Client: Which surface of the target, a ketohydroxyglutarate aldolase from Azospirillaceae or possibly one domain of it, does this nanobody cover?

Target: MPKITVNVLIADDKMDKFDEVIRACRRAGLQVEQEMPLTGTVTGLIESDVFDSLREIEGVSAVEVSRHIRTPPPIDQIQ

Starting nanobody: QVQLVESGGGLAKPGGSLRLSCVATGTIDPSVLWGWYRQAPGKDRELVAEINGFLQTNYADSVKGRFTISRDDAKNAVYLQMSDLKSEDTAVYYCNIFDLPRRGGRLKIEEYWGQGTRVTVSS

Here is the predicted structure of the unmutated complex.
Amino acid sequence: MPKITVNVLIADDKMDKFDEVIRACRRAGLQVEQEMPLTGTVTGLIESDVFDSLREIEGVSAVEVSRHIRTPPPIDQIQ
Amino acid sequence: QVQLVESGGGLAKPGGSLRLSCVATGTIDPSVLWGWYRQAPGKDRELVAEINGFLQTNYADSVKGRFTISRDDAKNAVYLQMSDLKSEDTAVYYCNIFDLPRRGGRLKIEEYWGQGTRVTVSS
Repeated sequence: MPKITVNVLIADDKMDKFDEVIRACRRAGLQVEQEMPLTGTVTGLIESDVFDSLREIEGVSAVEVSRHIRTPPPIDQIQ
Repeated sequence: QVQLVESGGGLAKPGGSLRLSCVATGTIDPSVLWGWYRQAPGKDRELVAEINGFLQTNYADSVKGRFTISRDDAKNAVYLQMSDLKSEDTAVYYCNIFDLPRRGGRLKIEEYWGQGTRVTVSS
């Protein structure tokens, strides 16, 4: 299946367990590309047929599909 | 309840090889994330390698190209092939299973650890 880029938002009340929620995302098949602990966001690649499972993980408040093709994550554009 | 038993640790010389094994008892979801962690004296436990049910792997930078993780779901086992061993690889190595069983409509974290197997690399 084709991989898609997703943004995973960690729930505010689970910010103290940010690393554990990311490991849960990896267990669910997310290839993590960037972690932004201050905003509670992780970005990565996942197979299109399994990404909905990320929404069911305790500690994940939202999963958004990125429609940008091969652009760097915003944090990588440090001037 | 899942129990993890590591084996294969021991004494090695620099440049040598060891193969660690970890076998789980009980029923294991094939989607679990298996991991190897290590803890050297006076240091925090650190990730060495992990592999999920999609066979995606993640390695610590310090072991890339030298260590290989693999899994055998028929045997409820994970392996770590350690090559080109260095003195800084000396540590207790721990097997880990990270699972997400459904609890009350959500996927909740459950984690299991082995007791560890000692690896010593000395000149």

Consultant: Mainly a helix bearing Glu20, Arg23, Ala24, Arg26 and Arg27, the loop after it, and a neighboring stretch from Glu56 to Glu58. Numbering is sequential along each chain, not an antibody scheme. All structures and binding outcomes here are computed, and none is measured. Each design is compared with the reference, the best so far. Substituted residues are the binder's, and those they touch are the target's.

Client: What about leucine 33 to glutamate with aspartate 99 to leucine? Leu33 in CDR1 rests on Arg27, and Asp99 in CDR3 forms a salt bridge with it.

Consultant: The pair is predicted to diminish binding, and no reliable pose emerges. Arg27 may need nonpolar cover along its stem and an acid at its tip, and this swaps the two.

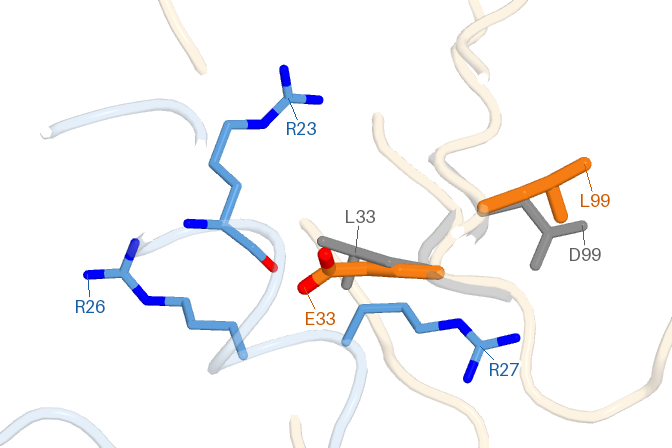
Leucine 33 to glutamate and aspartate 99 to leucine on the earlier pose, old side chains gray and new ones orange, with target Arg23, Arg26 and Arg27 in blue. Each close-up shows one of several predicted models, with close polar atoms joined by dashes; the discussion ignores those that don't recur across predictions.

Client: Asparagine 52 to tyrosine with asparagine 58 to glutamine, in CDR2? Asn52 hydrogen-bonds to the Arg26 backbone, and Asn58 grazes Arg26.

Consultant: These are predicted to diminish binding, leaving the placement uncertain. A bulky ring probably cannot reproduce asparagine's short hydrogen bond, though either substitution could be responsible.

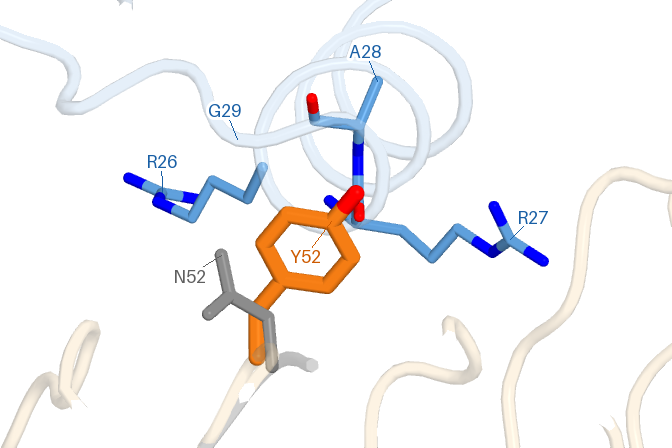
Asparagine 52 to tyrosine on the earlier pose, near target Arg26 through Gly29.

Client: Serine 31 to glutamine with glutamine 56 to serine? Ser31 bonds to Arg27 through its backbone. Gln56 hydrogen-bonds to the Gly29 backbone and lies against Gly29 and the target's Gln31.

Consultant: This design is predicted to boost binding and becomes the reference. Position 31 keeps its backbone bond, Ser56 touches only the target's Gln31, and binder Leu33 and Asn58 gain contact with Arg26. The smaller serine may let CDR2 settle closer, but the credit cannot be divided.

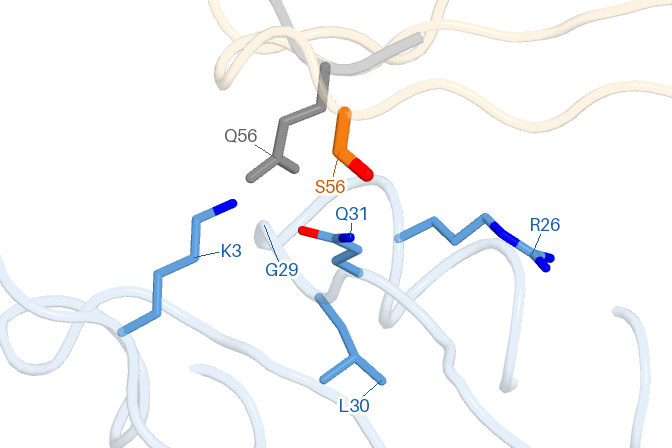
Glutamine 56 to serine, near target Arg26, Gly29 and Gln31.

Client: Serine 56 to glycine with phenylalanine 98 to valine? Ser56 touches the target's Gln31, and Phe98 in CDR3 covers Arg23, Ala24 and Arg27.

Consultant: Together they are predicted to diminish binding greatly, with no dependable pose. Valine may be too short to cover the helix, and glycine may loosen CDR2.

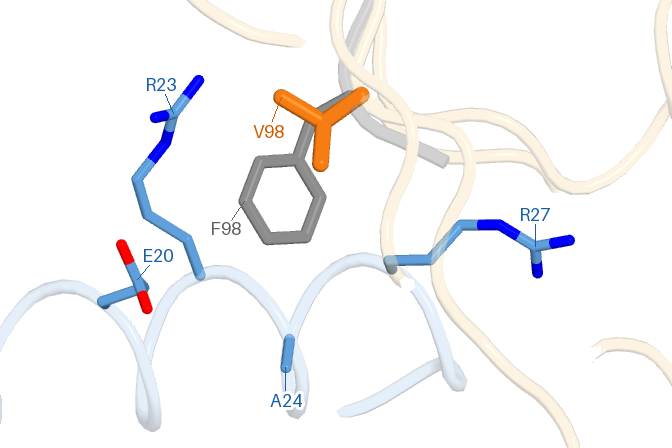
Phenylalanine 98 to valine on the earlier pose, near target Arg23, Ala24 and Arg27.

Client: Phenylalanine 98 to tyrosine with leucine 107 to serine? Phe98 covers that same patch, and Leu107 in CDR3 lies against Glu56 and Ile57.

Consultant: The combination is predicted to diminish binding sharply, and the complex cannot be placed confidently. Tyrosine's hydroxyl may crowd the helix, while serine gives up a nonpolar contact.

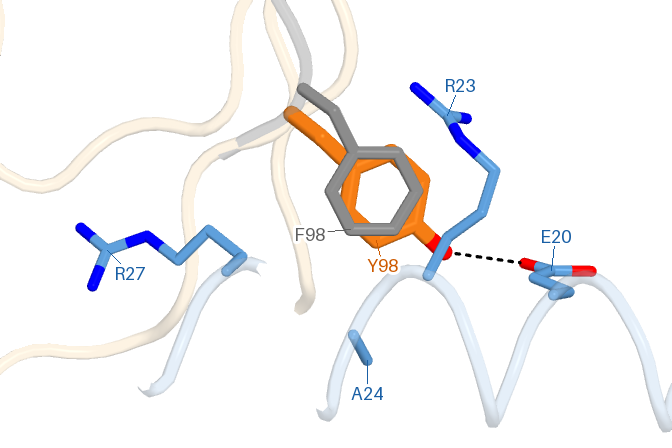
Phenylalanine 98 to tyrosine, near target Arg23, Ala24 and Arg27.

Client: And phenylalanine 98 to leucine alone, over the same three residues?

Consultant: That is predicted to boost binding, so it becomes the reference. Leu98 keeps all three contacts, and binder Arg106 and Leu107 form hydrogen bonds to the backbone of Ile57 and Glu58, respectively. Leucine probably fits between the arginines more easily than a rigid ring, while retaining enough reach.

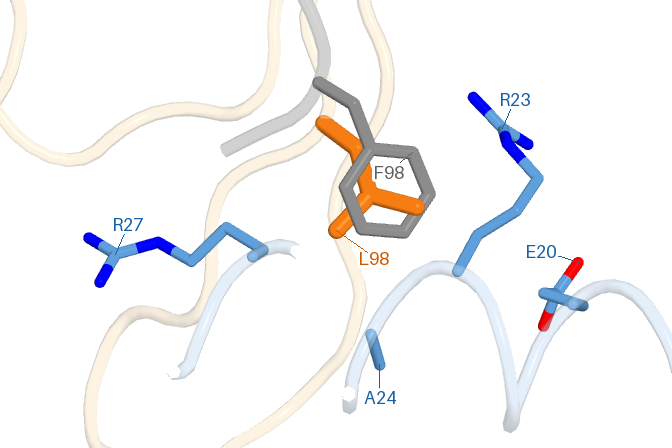
Phenylalanine 98 to leucine, near target Arg23, Ala24 and Arg27.

Client: Aspartate 99 to tyrosine with leucine 100 to phenylalanine? Asp99 pairs with Arg27, and Leu100 nestles among Ala24, Arg27 and Ile57.

Consultant: They are predicted to diminish binding severely, without a credible pose. The acid is gone, and two rings may overfill the space.

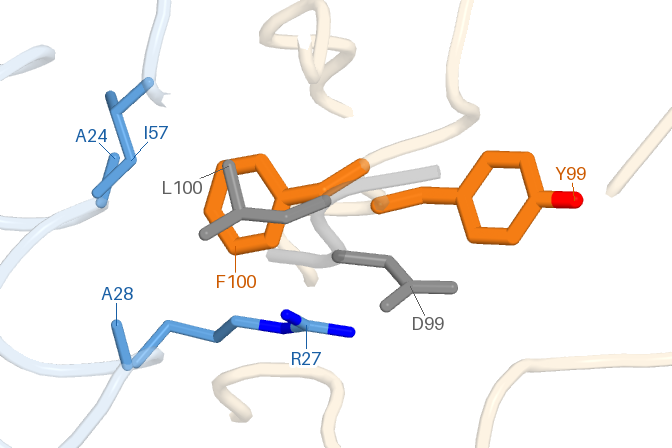
Aspartate 99 to tyrosine and leucine 100 to phenylalanine, near target Ala24, Arg27 and Ile57.

Client: Asparagine 96 to glutamate? Asn96, at the base of CDR3, hydrogen-bonds to Arg23.

Consultant: Predicted binding is about the same, so the reference stays. Glu96 forms a salt bridge with Arg23, as does binder Glu50. The cost of stripping water from another charge may cancel the gain.

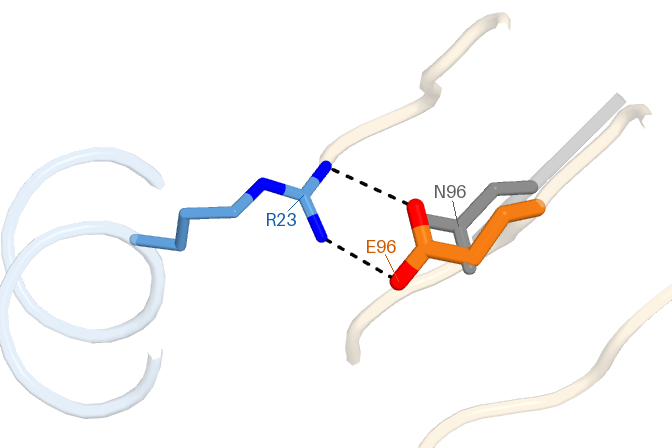
Asparagine 96 to glutamate, beside target Arg23.

Client: Glutamate 50 to aspartate with isoleucine 109 to valine? Glu50 in CDR2 pairs with Arg26, and Ile109 in CDR3 touches Glu20 and Ala24.

Consultant: Shortening both is predicted to boost binding, and this is the new reference. Asp50 keeps the salt bridge, Val109 touches only Glu20, and binder Ser56 now hydrogen-bonds to Arg26. The shorter acid may position Arg26 for those bonds, though valine could contribute too.

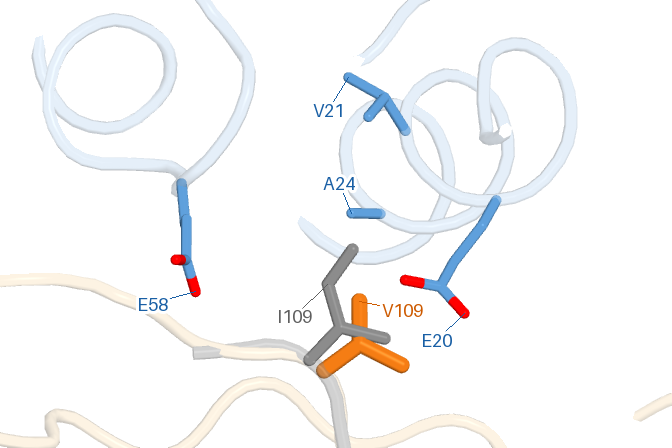
Isoleucine 109 to valine, near target Glu20 and Ala24.

Client: Valine 32 to alanine with aspartate 50 to glutamate? Val32 in CDR1 only brushes Arg27, and Asp50 pairs with Arg26.

Consultant: This is predicted to diminish binding greatly. Glu50 still makes the salt bridge, but Arg26 loses its contacts with binder Ser56 and Leu33. That suggests the acid's length matters, although Ala32, still brushing Arg27, may also support CDR1 less well.

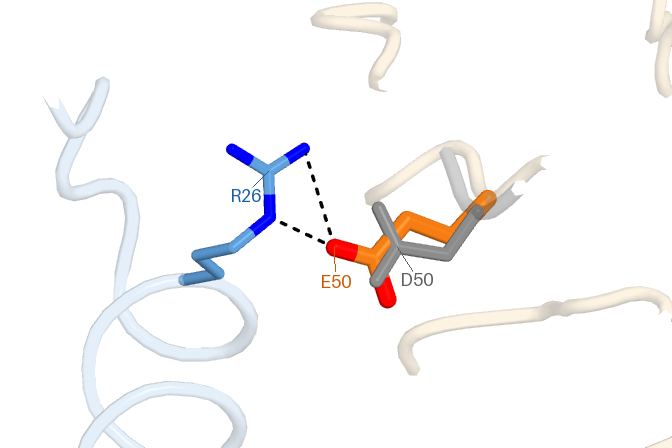
Aspartate 50 to glutamate, beside target Arg26.

Client: Threonine 57 to arginine with arginine 106 to threonine? Thr57 in CDR2 grazes Arg26, and Arg106 in CDR3 grazes Glu56.

Consultant: The pair is predicted to leave binding essentially unchanged, and is not kept. Both new residues make only glancing contact, so these positions probably contribute little.

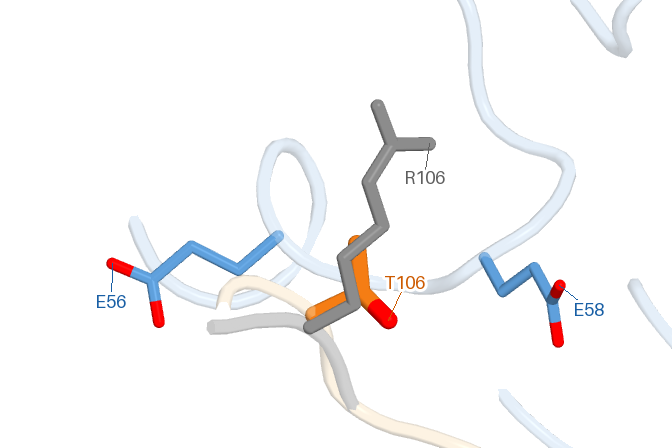
Arginine 106 to threonine, near target Glu56 and Glu58.

Client: Aspartate 29 to serine with serine 56 to glutamine? Asp29 in CDR1 forms a salt bridge with Arg27, and Ser56 hydrogen-bonds to Arg26.

Consultant: Little change in binding is predicted, and the reference stands. Ser29 hardly reaches Arg27, while Gln56 bonds to the target's Gln31 instead of Arg26. The binder's own Gln31 gains a backbone bond to Arg27, so new contacts may offset the losses.

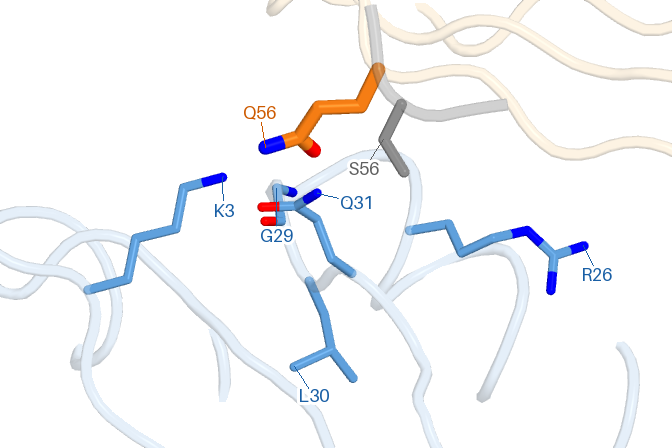
Serine 56 to glutamine, near target Arg26, Gly29 and Gln31.

Client: Threonine 57 to glutamate with lysine 108 to tyrosine? Thr57 brushes Arg26, and Lys108 in CDR3 leans on Glu58.

Consultant: Predicted binding holds level, so neither is adopted. Glu57 has no lasting contact, Tyr108 still leans on Glu58, and binder Arg106 gains a salt bridge there. Position 108 apparently need not be charged.

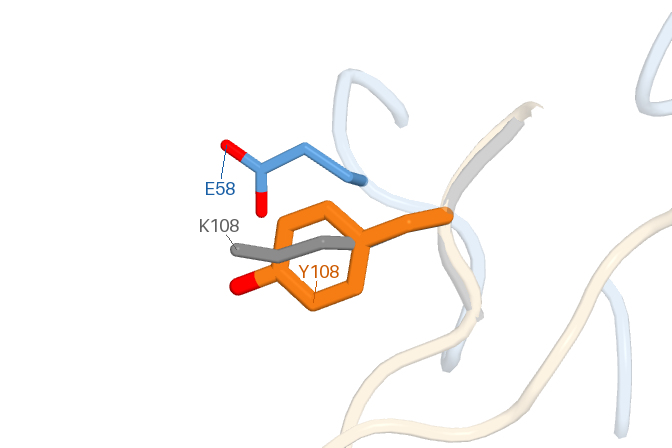
Lysine 108 to tyrosine, beside target Glu58.

Client: Valine 109 to glutamate? Val109 rests on Glu20.

Consultant: The substitution is predicted to diminish binding. Glu109 touches Ala24 instead, and binder Leu98 loses contact with Arg27. Repulsion from Glu20 plausibly nudges CDR3 out of place.

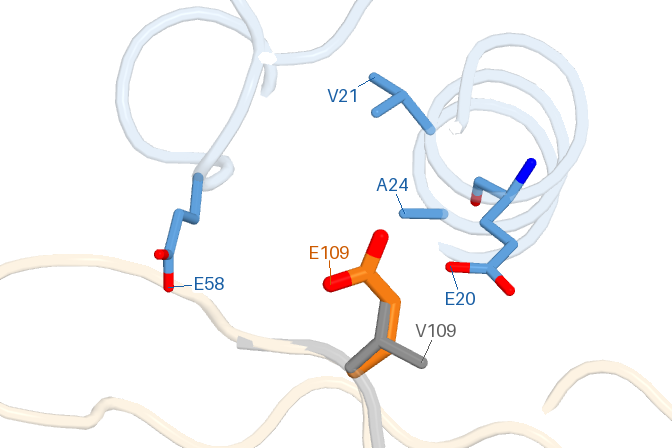
Valine 109 to glutamate, near target Glu20 and Ala24.

Client: Threonine 57 to glutamate by itself, at the fringe of Arg26?

Consultant: No real shift in binding is predicted, and the reference remains. Glu57 only skims Arg26, probably too loosely for the opposite charges to help.

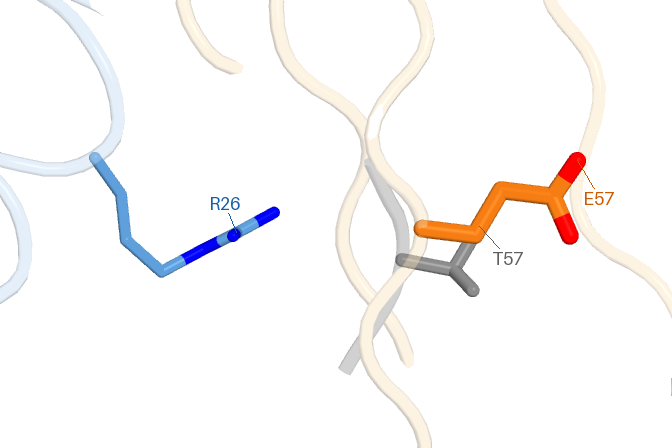
Threonine 57 to glutamate, near target Arg26.

Client: Leucine 98 to isoleucine with leucine 100 to tyrosine? Leu98 lies on Arg23 and Arg27, and Leu100 on Ala24, Arg27 and Ile57.

Consultant: These are predicted to diminish binding drastically, and no trustworthy pose results. Isoleucine branches closer to the backbone and tyrosine is much larger, so either could spoil a snug fit.

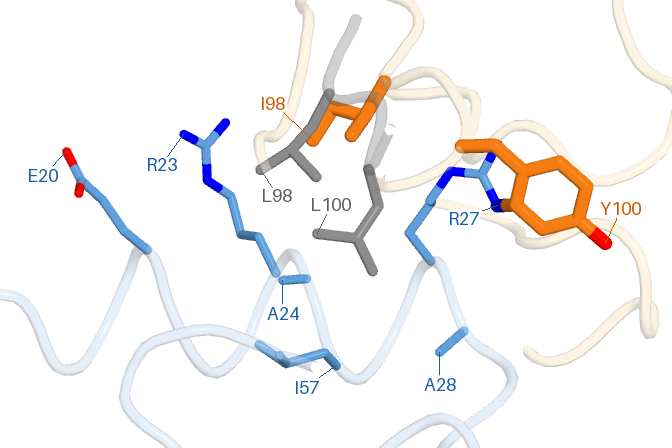
Leucine 98 to isoleucine and leucine 100 to tyrosine, near target Arg23, Ala24, Arg27 and Ile57.

Client: Glutamine 31 to glutamate with leucine 33 to valine? The binder's Gln31 grazes Arg27, while Leu33 spans Arg23, Arg26 and Arg27.

Consultant: The design is predicted to diminish binding greatly, with its placement unresolved. Valine may be too short to span three arginines, and the glutamate's share is unknown.

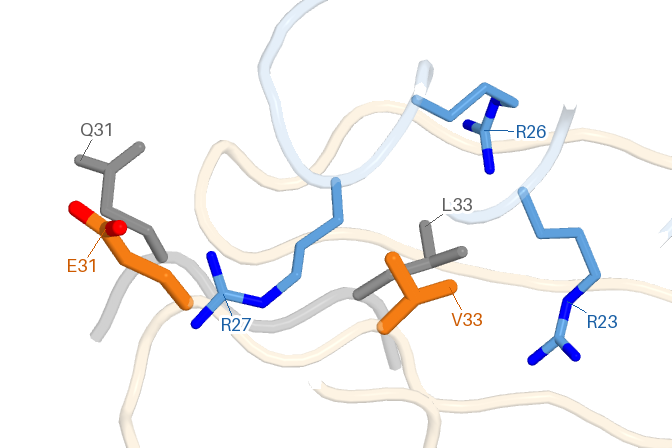
Glutamine 31 to glutamate and leucine 33 to valine, near target Arg23, Arg26 and Arg27.

Client: Leucine 33 to valine with isoleucine 51 to glutamine? Leu33 spans those arginines, and Ile51 in CDR2 just brushes Arg26.

Consultant: This pairing is predicted to diminish binding steeply. Val33 reaches only Arg27, and Gln51 has no stable contact. That supports a need for leucine's reach, although a polar residue at 51 may also unsettle the nanobody's fold.

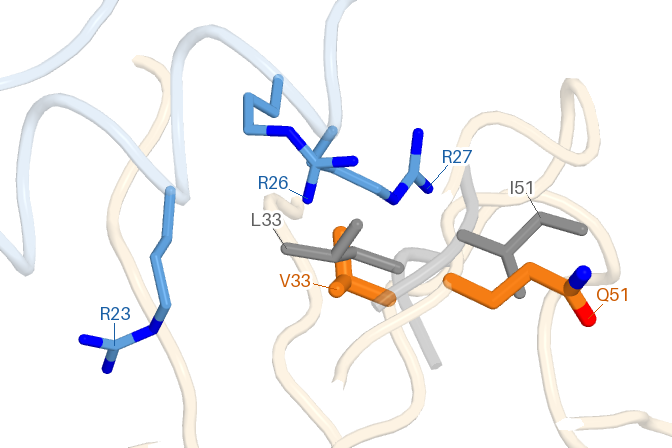
Leucine 33 to valine and isoleucine 51 to glutamine, near target Arg23, Arg26 and Arg27.

Client: Threonine 57 to tyrosine with leucine 98 to tryptophan? Thr57 skims Arg26, and Leu98 sits against Arg23 and Arg27.

Consultant: They are predicted to diminish binding severely, with no convincing pose. Position 57 tolerates other substitutions, so an oversized Trp98 is the likelier cause.

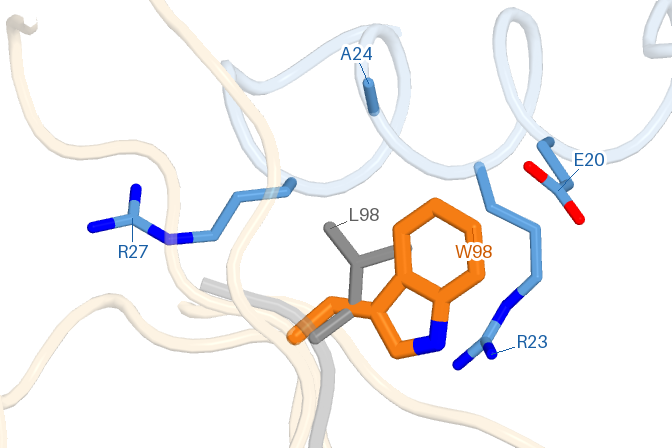
Leucine 98 to tryptophan, near target Arg23, Ala24 and Arg27.

Client: Which design is best overall?

Consultant: The one carrying serine 31 to glutamine, glutamate 50 to aspartate, glutamine 56 to serine, phenylalanine 98 to leucine and isoleucine 109 to valine. It is predicted to bind far better than the start, with a confidently modelled interface.

Final nanobody: QVQLVESGGGLAKPGGSLRLSCVATGTIDPQVLWGWYRQAPGKDRELVADINGFLSTNYADSVKGRFTISRDDAKNAVYLQMSDLKSEDTAVYYCNILDLPRRGGRLKVEEYWGQGTRVTVSS

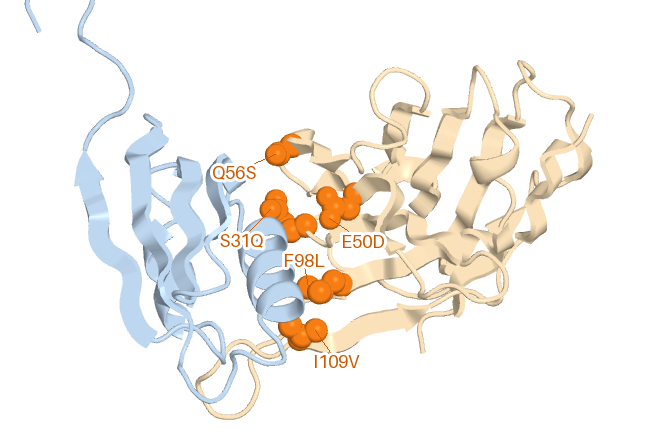
The final complex, target pale blue and binder pale orange, with side chains that differ from the start as orange spheres.

Client: What does this target want from a binder?

Consultant: The predictions favor leucines at binder positions 33, 98 and 100, covering the stems of target Arg23, Arg26 and Arg27, with polar partners around them. Binder Asp99 pairs with Arg27, Asp50 and Asn52 hold Arg26, and Tyr37, Asn96 and Glu111 meet Arg23. Binder Leu107 and Arg102 engage the stretch around target Glu56, and a small nonpolar residue suits 109. Binder positions 57, 106 and 108 look permissive.

The predictions disfavor an acid at 109, beside target Glu20. Less certainly, because the substitutions come in pairs, they disfavor shortening Leu33, losing Asp99, lengthening Asp50, and placing rings at 52 or 100. At 98, leucine is preferred even to phenylalanine. Fit appears to count for more than added bulk or extra salt bridges.